Client: The target is the 4Fe-4S dicluster domain-containing protein from Thermoplasmata archaeon, with this sequence: MRSVDVKVQTEKCTGCRHCFDVCPVNVFVMHIRTEFPDVIDDAEVAAKFQFRAEKSVAEHGPDCILCNACLTECEGSCITIWDDEGKTYQSVYK
The starting binder is a nanobody, numbered straight along its chain: QVQLQESGGGLVQAGGSLRLSCAASGRTDDIGMLGWFRQAPGKEREFVAAIFWRIDLINYADSVKGRFTISRDNAKNTVYLQMNSLKPEDTAVYYCAAVLRKEYGKKEMYWGQGTQVTVSS

A model of the two together, with the target as the first chain:
């Protein structure tokens, strides 16, 4: 049985902290933007939302309980979850 | 620092309905999520449904969408799970869970003792 995997697409992450705040099991850790010097922020997301001083990283993805709360809260629609059977859940901002 | 008491489980035929209740007591002011998980024999505990109070979000596992409805009574610190169109695959121990926000953004999950739901064909 494979473990749950969670990824944040860094170039679309606005640093809004919504995933960090909502996650009941602390999957996400916020990192300072300067840790990502080679990442160019996504232009389509920048047209809608301000990019902040942080990026989210799903450091504890295997702890994910598949509640999917983060998927509607992510401003950049940049979170993907793969469950233990390989099914994919894609974020779509509410 | 929070206690959770489930009730409403039982035996029901496929196609039937049950309503589960979970009453929270203790330090309930810090609850950010209250919801339901389930564990079938030989399987890991899985998410069923929850209410995320701070953002007014209700989410369901795909396997129960359209059949189960979660609701709350804020005056009683109680959540309910209305389970309709039950299938044998819904057979499990159902656990109420609460997530409390602690200092420095840490979250802690608290569990009830569980209530057995058995769906016969």
């Amino acid at each position: 049985m494979r473990s749950v995997d969670v990824k944040v697409q860094t170039e679309k992450c606005t640093g809004c902290r919504h995933c960090f705040d909502v996650c009941p099991v602390n999957v996400f850790v916020m990192h300072i933007r300067t840790e990502f010097p080679d990442v160019i922020d996504d232009a389509e997301v920048a047209a809608k939302f301000q990019f902040r001083a942080e990026k989210s990283v799903a450091e504890h993805g295997p702890d994910c309980i598949l509640c999917n709360a983060c998927l509607t809260e992510c401003e950049g629609s940049c979170i993907t979850i793969w469950d233990d059977e390989g099914k994919t859940y894609q974020s779509v901002y509410k | 620092q929070v206690q959770l008491q489930e009730s409403g489980g039982g035996l029901v035929q496929a196609g039937g309905s049950l309503r589960l209740s979970c009453a929270a007591s203790g330090r309930t002011d810090d609850i950010g999520m209250l919801g339901w998980f389930r564990q079938a024999p030989g399987k890991e505990r899985e998410f069923v449904a929850a209410i995320f109070w701070r953002i007014d979000l209700i989410n369901y596992a795909d396997s129960v969408k359209g059949r189960f409805t979660i609701s709350r009574d804020n005056a009683k610190n109680t959540v309910y799970l209305q389970m309709n169109s039950l299938k044998p695959e819904d057979t499990a121990v159902y656990y109420c869970a609460a997530v409390l926000r602690k200092e420095y953004g840490k979250k802690e999950m608290y569990w009830g003792q569980g209530t057995q739901v058995t769906v016969s064909s």
All structures and binding effects discussed here come from computation; none has been measured in a laboratory.

Client: Start with CDR3 of the binder. With Gly105Leu, is binding to the target predicted to tighten or loosen?

Consultant: Loosen, by a wide margin, so the starting design remains the parent. Gly105 only grazes the target's Asn26. With leucine there, the model no longer settles on a dependable arrangement, so no new contacts can be read. Perhaps the bulkier side chain is poorly accommodated, since glycine has none.

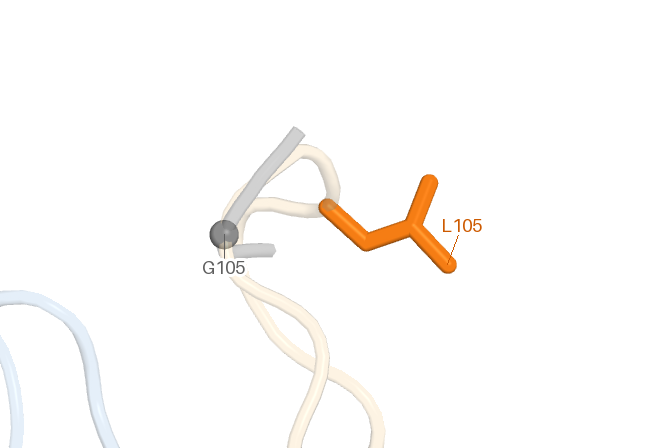
Gly105Leu laid onto the earlier design's pose, with the old side chain gray and the new one orange; no target residue is close enough to be drawn in blue. Here and below, any dashes link polar atoms that lie close in one sampled model; a bond that most other predictions lack is treated as absent in the text.

Client: Would swapping the parent for the Ile55Tyr variant, a CDR2 change, improve predicted binding?

Consultant: No, it's a lateral move, and the parent stays. Ile55 lies against the target's Val22 and Glu73. Tyr55 keeps both neighbors and adds a hydrogen bond to Asp21, which its polar hydroxyl makes possible. The extra contact brings no clear predicted gain.

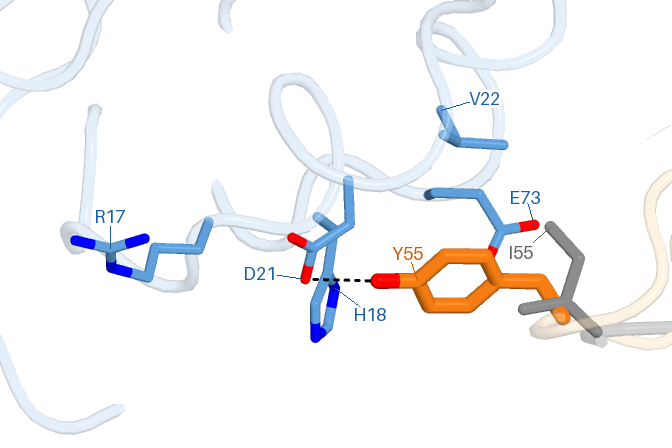
Ile55Tyr, shown with target residues Arg17, His18, Asp21, Val22 and Glu73.

Client: True or false: compared with the parent, Leu57Phe in CDR2 changes predicted binding very little.

Consultant: False; predicted binding deteriorates sharply, and the parent is kept. Leu57 makes a nonpolar contact with the target's Ala69. Phenylalanine is also nonpolar but larger, and the model finds no reliable placement for the variant. Size may be the difficulty, though the contacts can't confirm it.

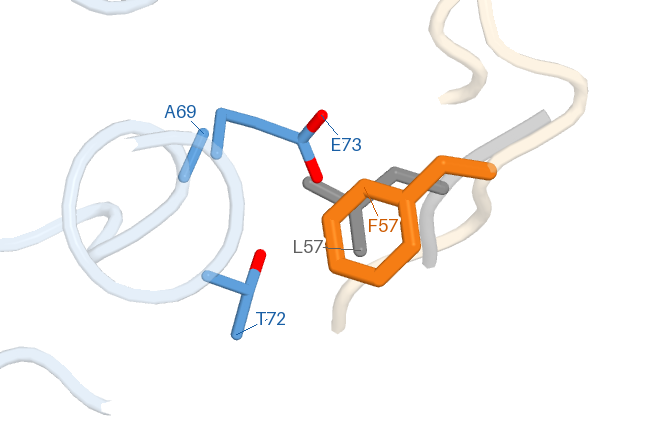
Leu57Phe, shown with target residues Ala69, Thr72 and Glu73.

Client: Would Val99Ser, in CDR3, leave the binder binding the target any differently from the parent, going by the predictions?

Consultant: Yes, far more strongly, and this variant becomes the parent. Val99 sits against the target's Pro24. Ser99 stays there and also hydrogen-bonds to that residue's backbone, something valine's side chain cannot do. Nearby, the binder's Lys107 now reaches Pro24 and Val25, and Met109 meets Val25. The new hydrogen bond probably contributes to the gain.

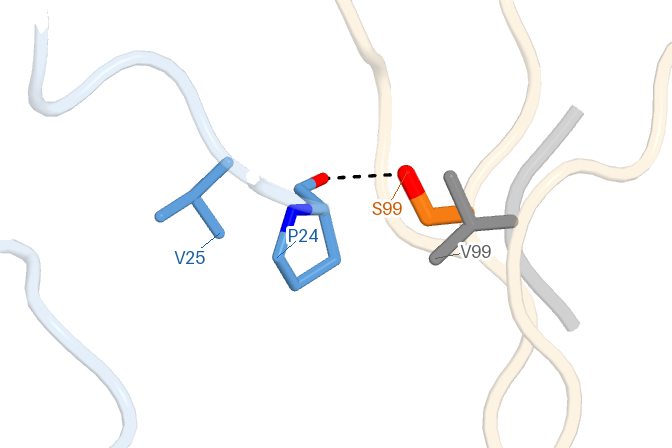
Val99Ser, shown with target residues Pro24 and Val25.

Client: The parent now carries Ser99. If we make Met109Thr, further along CDR3, do we lose predicted affinity?

Consultant: Yes, predicted affinity falls a long way, and the Ser99 parent stands. Met109 offers a nonpolar surface to the target's Val25. Threonine is shorter and more polar, so it probably suits that neighbor less well. The variant has no trustworthy modelled pose to show what replaces the contact.

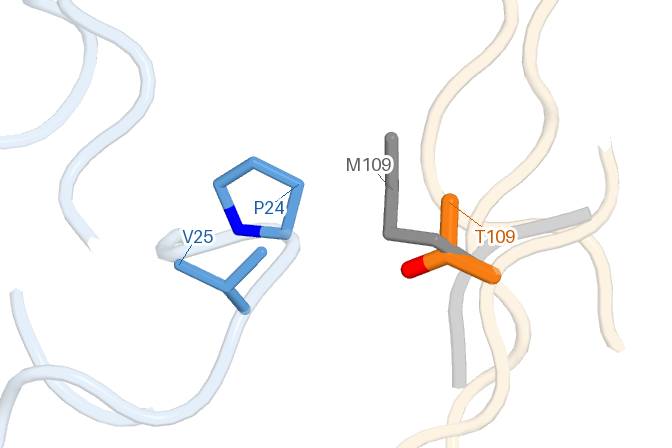
Met109Thr laid onto the earlier design's pose, shown with target residues Pro24 and Val25.

Client: Take Ile55Tyr again, now alongside Ser99. Is binding predicted to tighten or loosen?

Consultant: Loosen, and heavily this time; the parent is unchanged. Tyr55 still touches Val22 and Glu73, adds His18, and hydrogen-bonds to Asp21. Elsewhere, the binder's Lys102 gains contacts with Phe20 and Asn26, while Lys107 loses its backbone hydrogen bond to Asn26 but packs against that residue instead. The contact list looks richer, so it doesn't explain the size of the predicted drop.

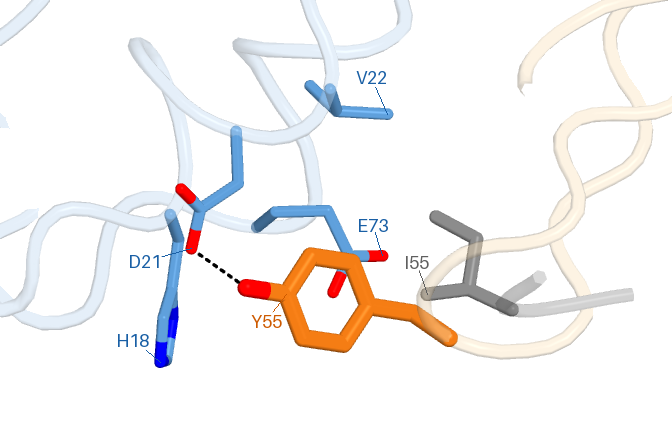
Ile55Tyr on the Ser99 parent, shown with target residues His18, Asp21, Val22 and Glu73.

Client: Would swapping the parent for the Ser99Leu variant improve predicted binding?

Consultant: No, it's a severe setback, and Ser99 stays. Serine both touches the target's Pro24 and hydrogen-bonds to its backbone. Leucine's side chain cannot form that bond and is larger, which may be why the model loses a dependable pose.

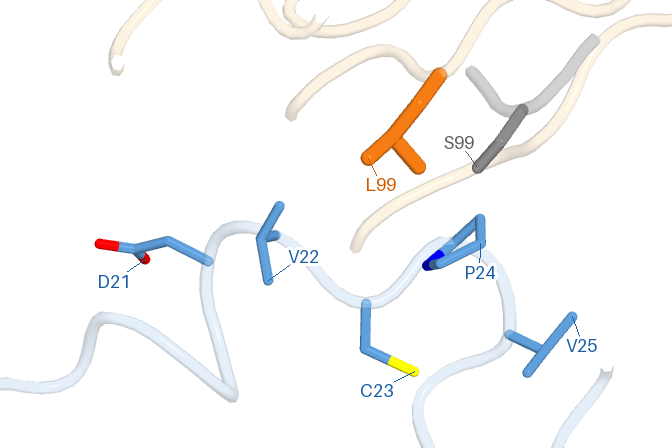
Ser99Leu, shown with target residues Asp21, Val22, Cys23, Pro24 and Val25.

Client: True or false: compared with the parent, Ser99Arg changes predicted binding very little.

Consultant: False; predicted binding deteriorates badly, and the parent holds. Arginine can hydrogen-bond, so polarity alone doesn't seem to satisfy this position beside Pro24. Its length and positive charge are the likely problems, but without a reliable pose they can't be separated.

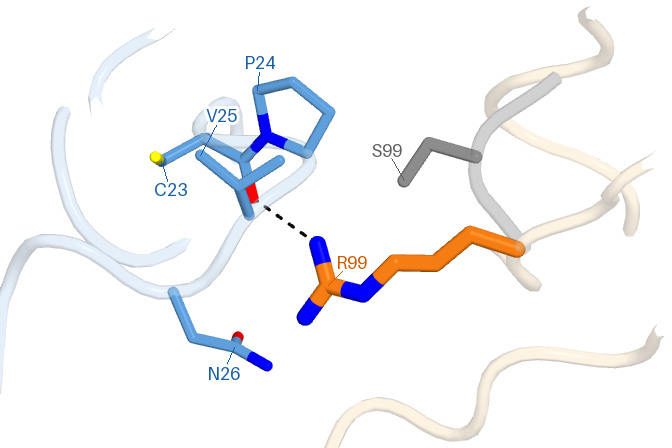
Ser99Arg, shown with target residues Cys23, Pro24, Val25 and Asn26.

Client: Would Arg101Lys, also in CDR3, leave the binder binding the target any differently in the predictions?

Consultant: Yes, more weakly, though the fall is less severe than with either Ser99 replacement. The parent is retained. Arg101 has only a marginal contact with the target's Asp21, and Lys101 has no lasting contact at all. Both side chains are positively charged, so charge alone doesn't account for the result, and so slight a contact leaves it largely unexplained.

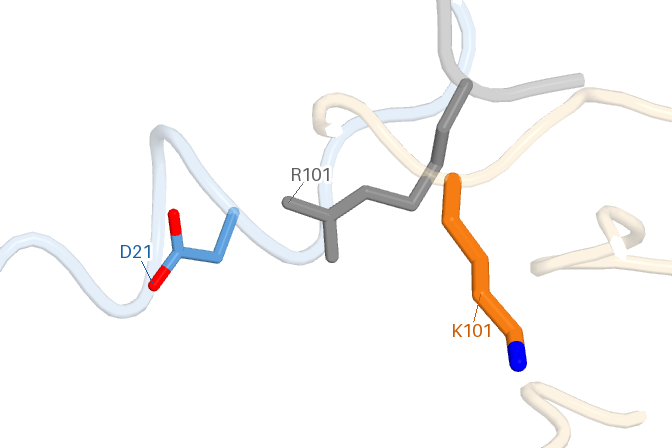
Arg101Lys, shown with target residue Asp21.

Client: If we make Phe52Leu in CDR2, do we lose predicted affinity?

Consultant: Yes, a great deal of it, and Phe52 remains in the parent. Its ring touches the target's Val22, Pro24, Cys67 and Ala69. Leucine is nonpolar too, but smaller and not aromatic, so it probably can't cover the same surface. The model gives no secure pose for the variant.

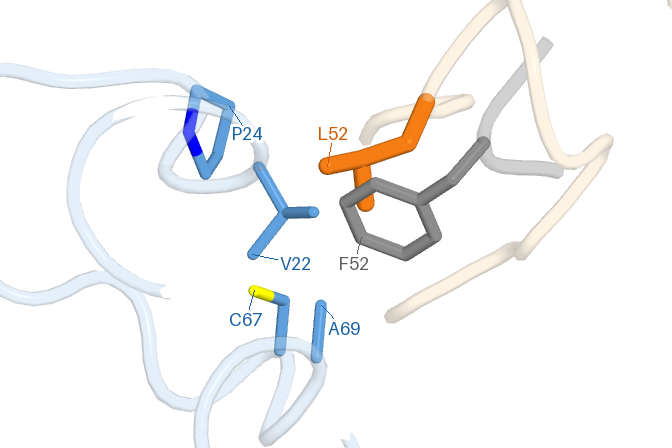
Phe52Leu, shown with target residues Val22, Pro24, Cys67 and Ala69.

Client: Return to Leu57Phe, this time on the Ser99 parent. Is binding predicted to tighten or loosen?

Consultant: Loosen, again by a large amount, so Leu57 stays. Here the modelled contacts are readable: Phe57 keeps Ala69 and adds Asn68. However, the binder's Asn59 loses its hydrogen bond to the backbone of Asn68. The larger ring may disturb that neighboring interaction, making its own added contact a poor trade.

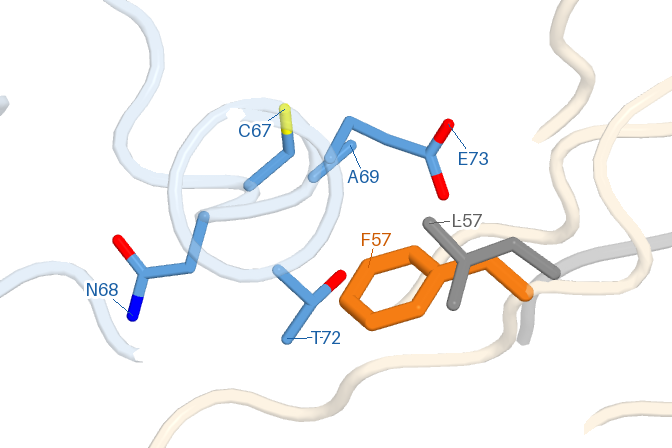
Leu57Phe on the Ser99 parent, shown with target residues Cys67, Asn68, Ala69, Thr72 and Glu73.

Client: Would swapping the parent for the Gly105Phe variant improve predicted binding?

Consultant: No, it's a clear setback, and the parent keeps Gly105. Glycine grazes Phe20 and Asn26 on the target; phenylalanine grazes only Asn26. Meanwhile, Phe52 loses Pro24, and Ser99 loses its hydrogen bond to Pro24's backbone. The bulky ring perhaps disturbs the surrounding fit without earning a solid contact of its own.

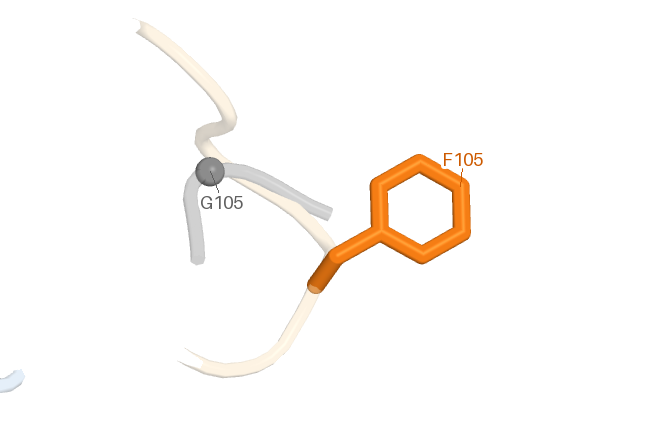
Gly105Phe, with the old binder laid onto the new pose; no target residue is close enough to be drawn.

Client: True or false: compared with the parent, Gly32His in CDR1 changes predicted binding very little.

Consultant: False; predicted binding plainly improves, and the parent now carries His32 as well as Ser99. Gly32 has no lasting target contact. His32 touches Val22 and Pro24 and hydrogen-bonds to the backbone of Val22, which a side chain with both ring and polar character can do. The binder's framework residues Phe37 and Glu44 also gain contacts with Met1, Glu44 through a hydrogen bond to its backbone too. In exchange, Ile55 loses Val22 and Glu73, and Lys107 loses Val25. The new contacts plausibly outweigh those losses.

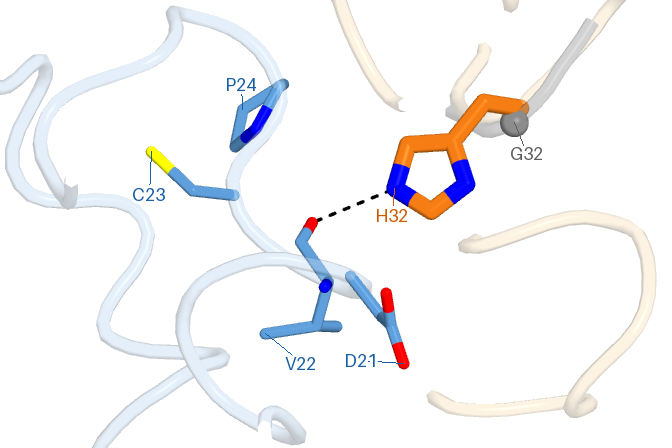
Gly32His, shown with target residues Asp21, Val22, Cys23 and Pro24.

Client: With Ser99 and His32 both in the parent, would Glu103Pro in CDR3 make any predicted difference to binding?

Consultant: No, essentially none, and the parent is left as it was. Neither Glu103 nor Pro103 has a lasting contact with the target. That fits a position with little direct part in the interface.

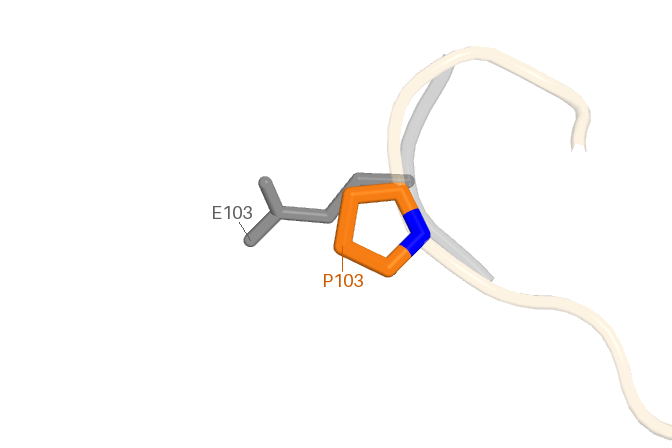
Glu103Pro; no target residue is close enough to be drawn.

Client: If we make Ser99Arg on this newer parent, do we lose predicted affinity?

Consultant: Yes, predicted affinity again falls far, and Ser99 stays. The serine's contact and hydrogen bond at Pro24 are still present in the parent, whereas the arginine variant has no dependable pose. His32 doesn't make the long, charged side chain acceptable in the model.

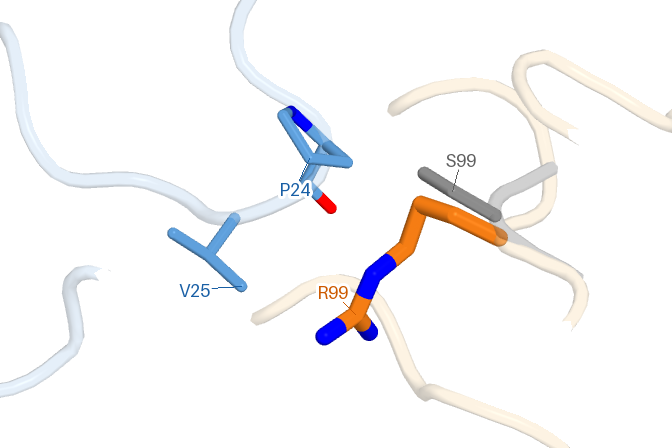
Ser99Arg on the His32 parent, shown with target residues Pro24 and Val25.

Client: And Phe52Leu on this parent: is binding predicted to tighten or loosen?

Consultant: Loosen, by a large margin; the parent keeps Phe52. Leu52 still reaches Val22 and Pro24 but loses Cys67 and Ala69, consistent with its smaller size. The whole modelled pose also shifts: Phe37 and Glu44 lose their contacts with Met1, and Glu44 leaves Arg2.

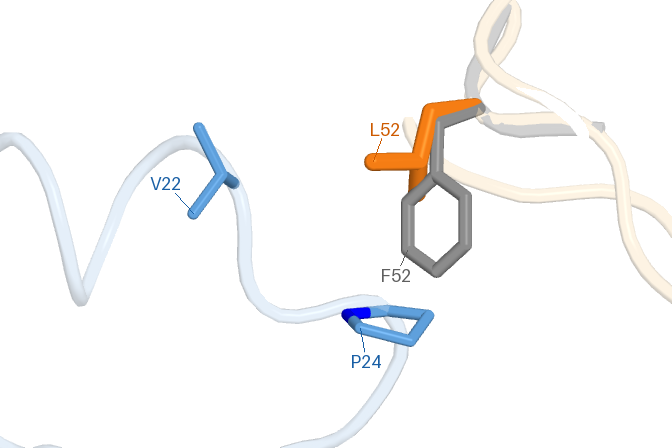
Phe52Leu on the His32 parent, with the old binder laid onto the new pose and target residues Val22 and Pro24 shown.

Client: Would swapping the parent for the Ser99Ile variant improve predicted binding?

Consultant: No, it's a major setback, and the parent stands. Ile99 still rests against Pro24, but its nonpolar side chain cannot replace serine's hydrogen bond. His32 also loses Pro24, while Phe37 and Glu44 lose contacts with Met1. Touching the proline is evidently not enough in the model.

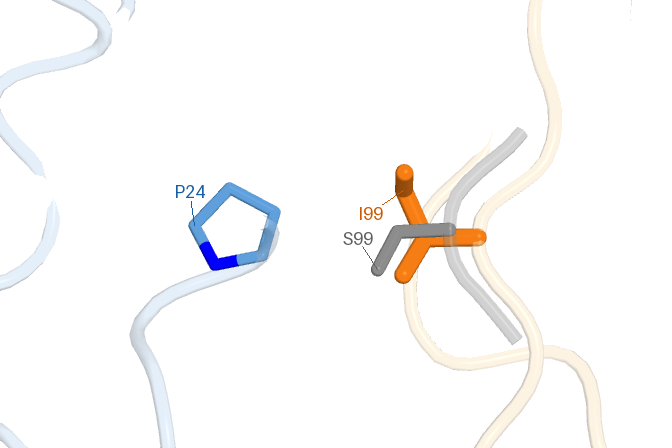
Ser99Ile, shown with target residue Pro24.

Client: Which design is the overall best?

Consultant: The parent carrying Gly32His/Val99Ser, predicted to bind far more strongly than the starting design. Its sequence is: QVQLQESGGGLVQAGGSLRLSCAASGRTDDIHMLGWFRQAPGKEREFVAAIFWRIDLINYADSVKGRFTISRDNAKNTVYLQMNSLKPEDTAVYYCAASLRKEYGKKEMYWGQGTQVTVSS

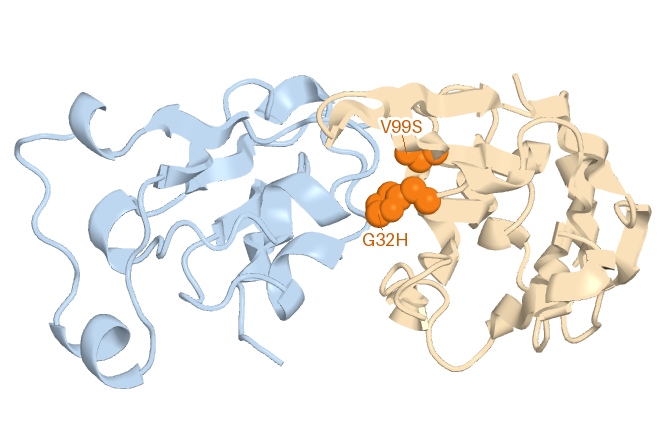
The whole final complex, with the target pale blue, the binder pale orange, and the side chains that differ from the start as orange spheres.

Client: What, then, does this target want from a binder?

Consultant: The predictions favor a small, polar serine at position 99, where it can meet Pro24 and hydrogen-bond to its backbone. Valine is weaker there, and leucine, isoleucine and arginine all fare badly. At 32, histidine outperforms glycine by engaging Val22 and Pro24.

Around these, they favor keeping nonpolar side chains of the right size: Phe52 across Val22, Pro24, Cys67 and Ala69; Leu57 on Ala69; and Met109 on Val25. Smaller isn't better at 52, nor larger at 57. Gly105 is best left without a side chain, as both bulky replacements lose. Ile55 is safer than tyrosine, whose added contacts never bring a predicted gain. Arg101 is preferred to lysine for reasons the contacts leave unclear, while 103 tolerates proline.

Several polar contacts also look worth preserving, although no substitution tests them directly: Asn59 with the backbones of Cys67 and Asn68, Lys107 with those of Phe20, Asp21 and Cys23, Asp62 with Lys87, and Glu46 with Arg2. Above all, avoid judging a substitution by its own contacts alone; several add or keep a contact while predicted binding falls.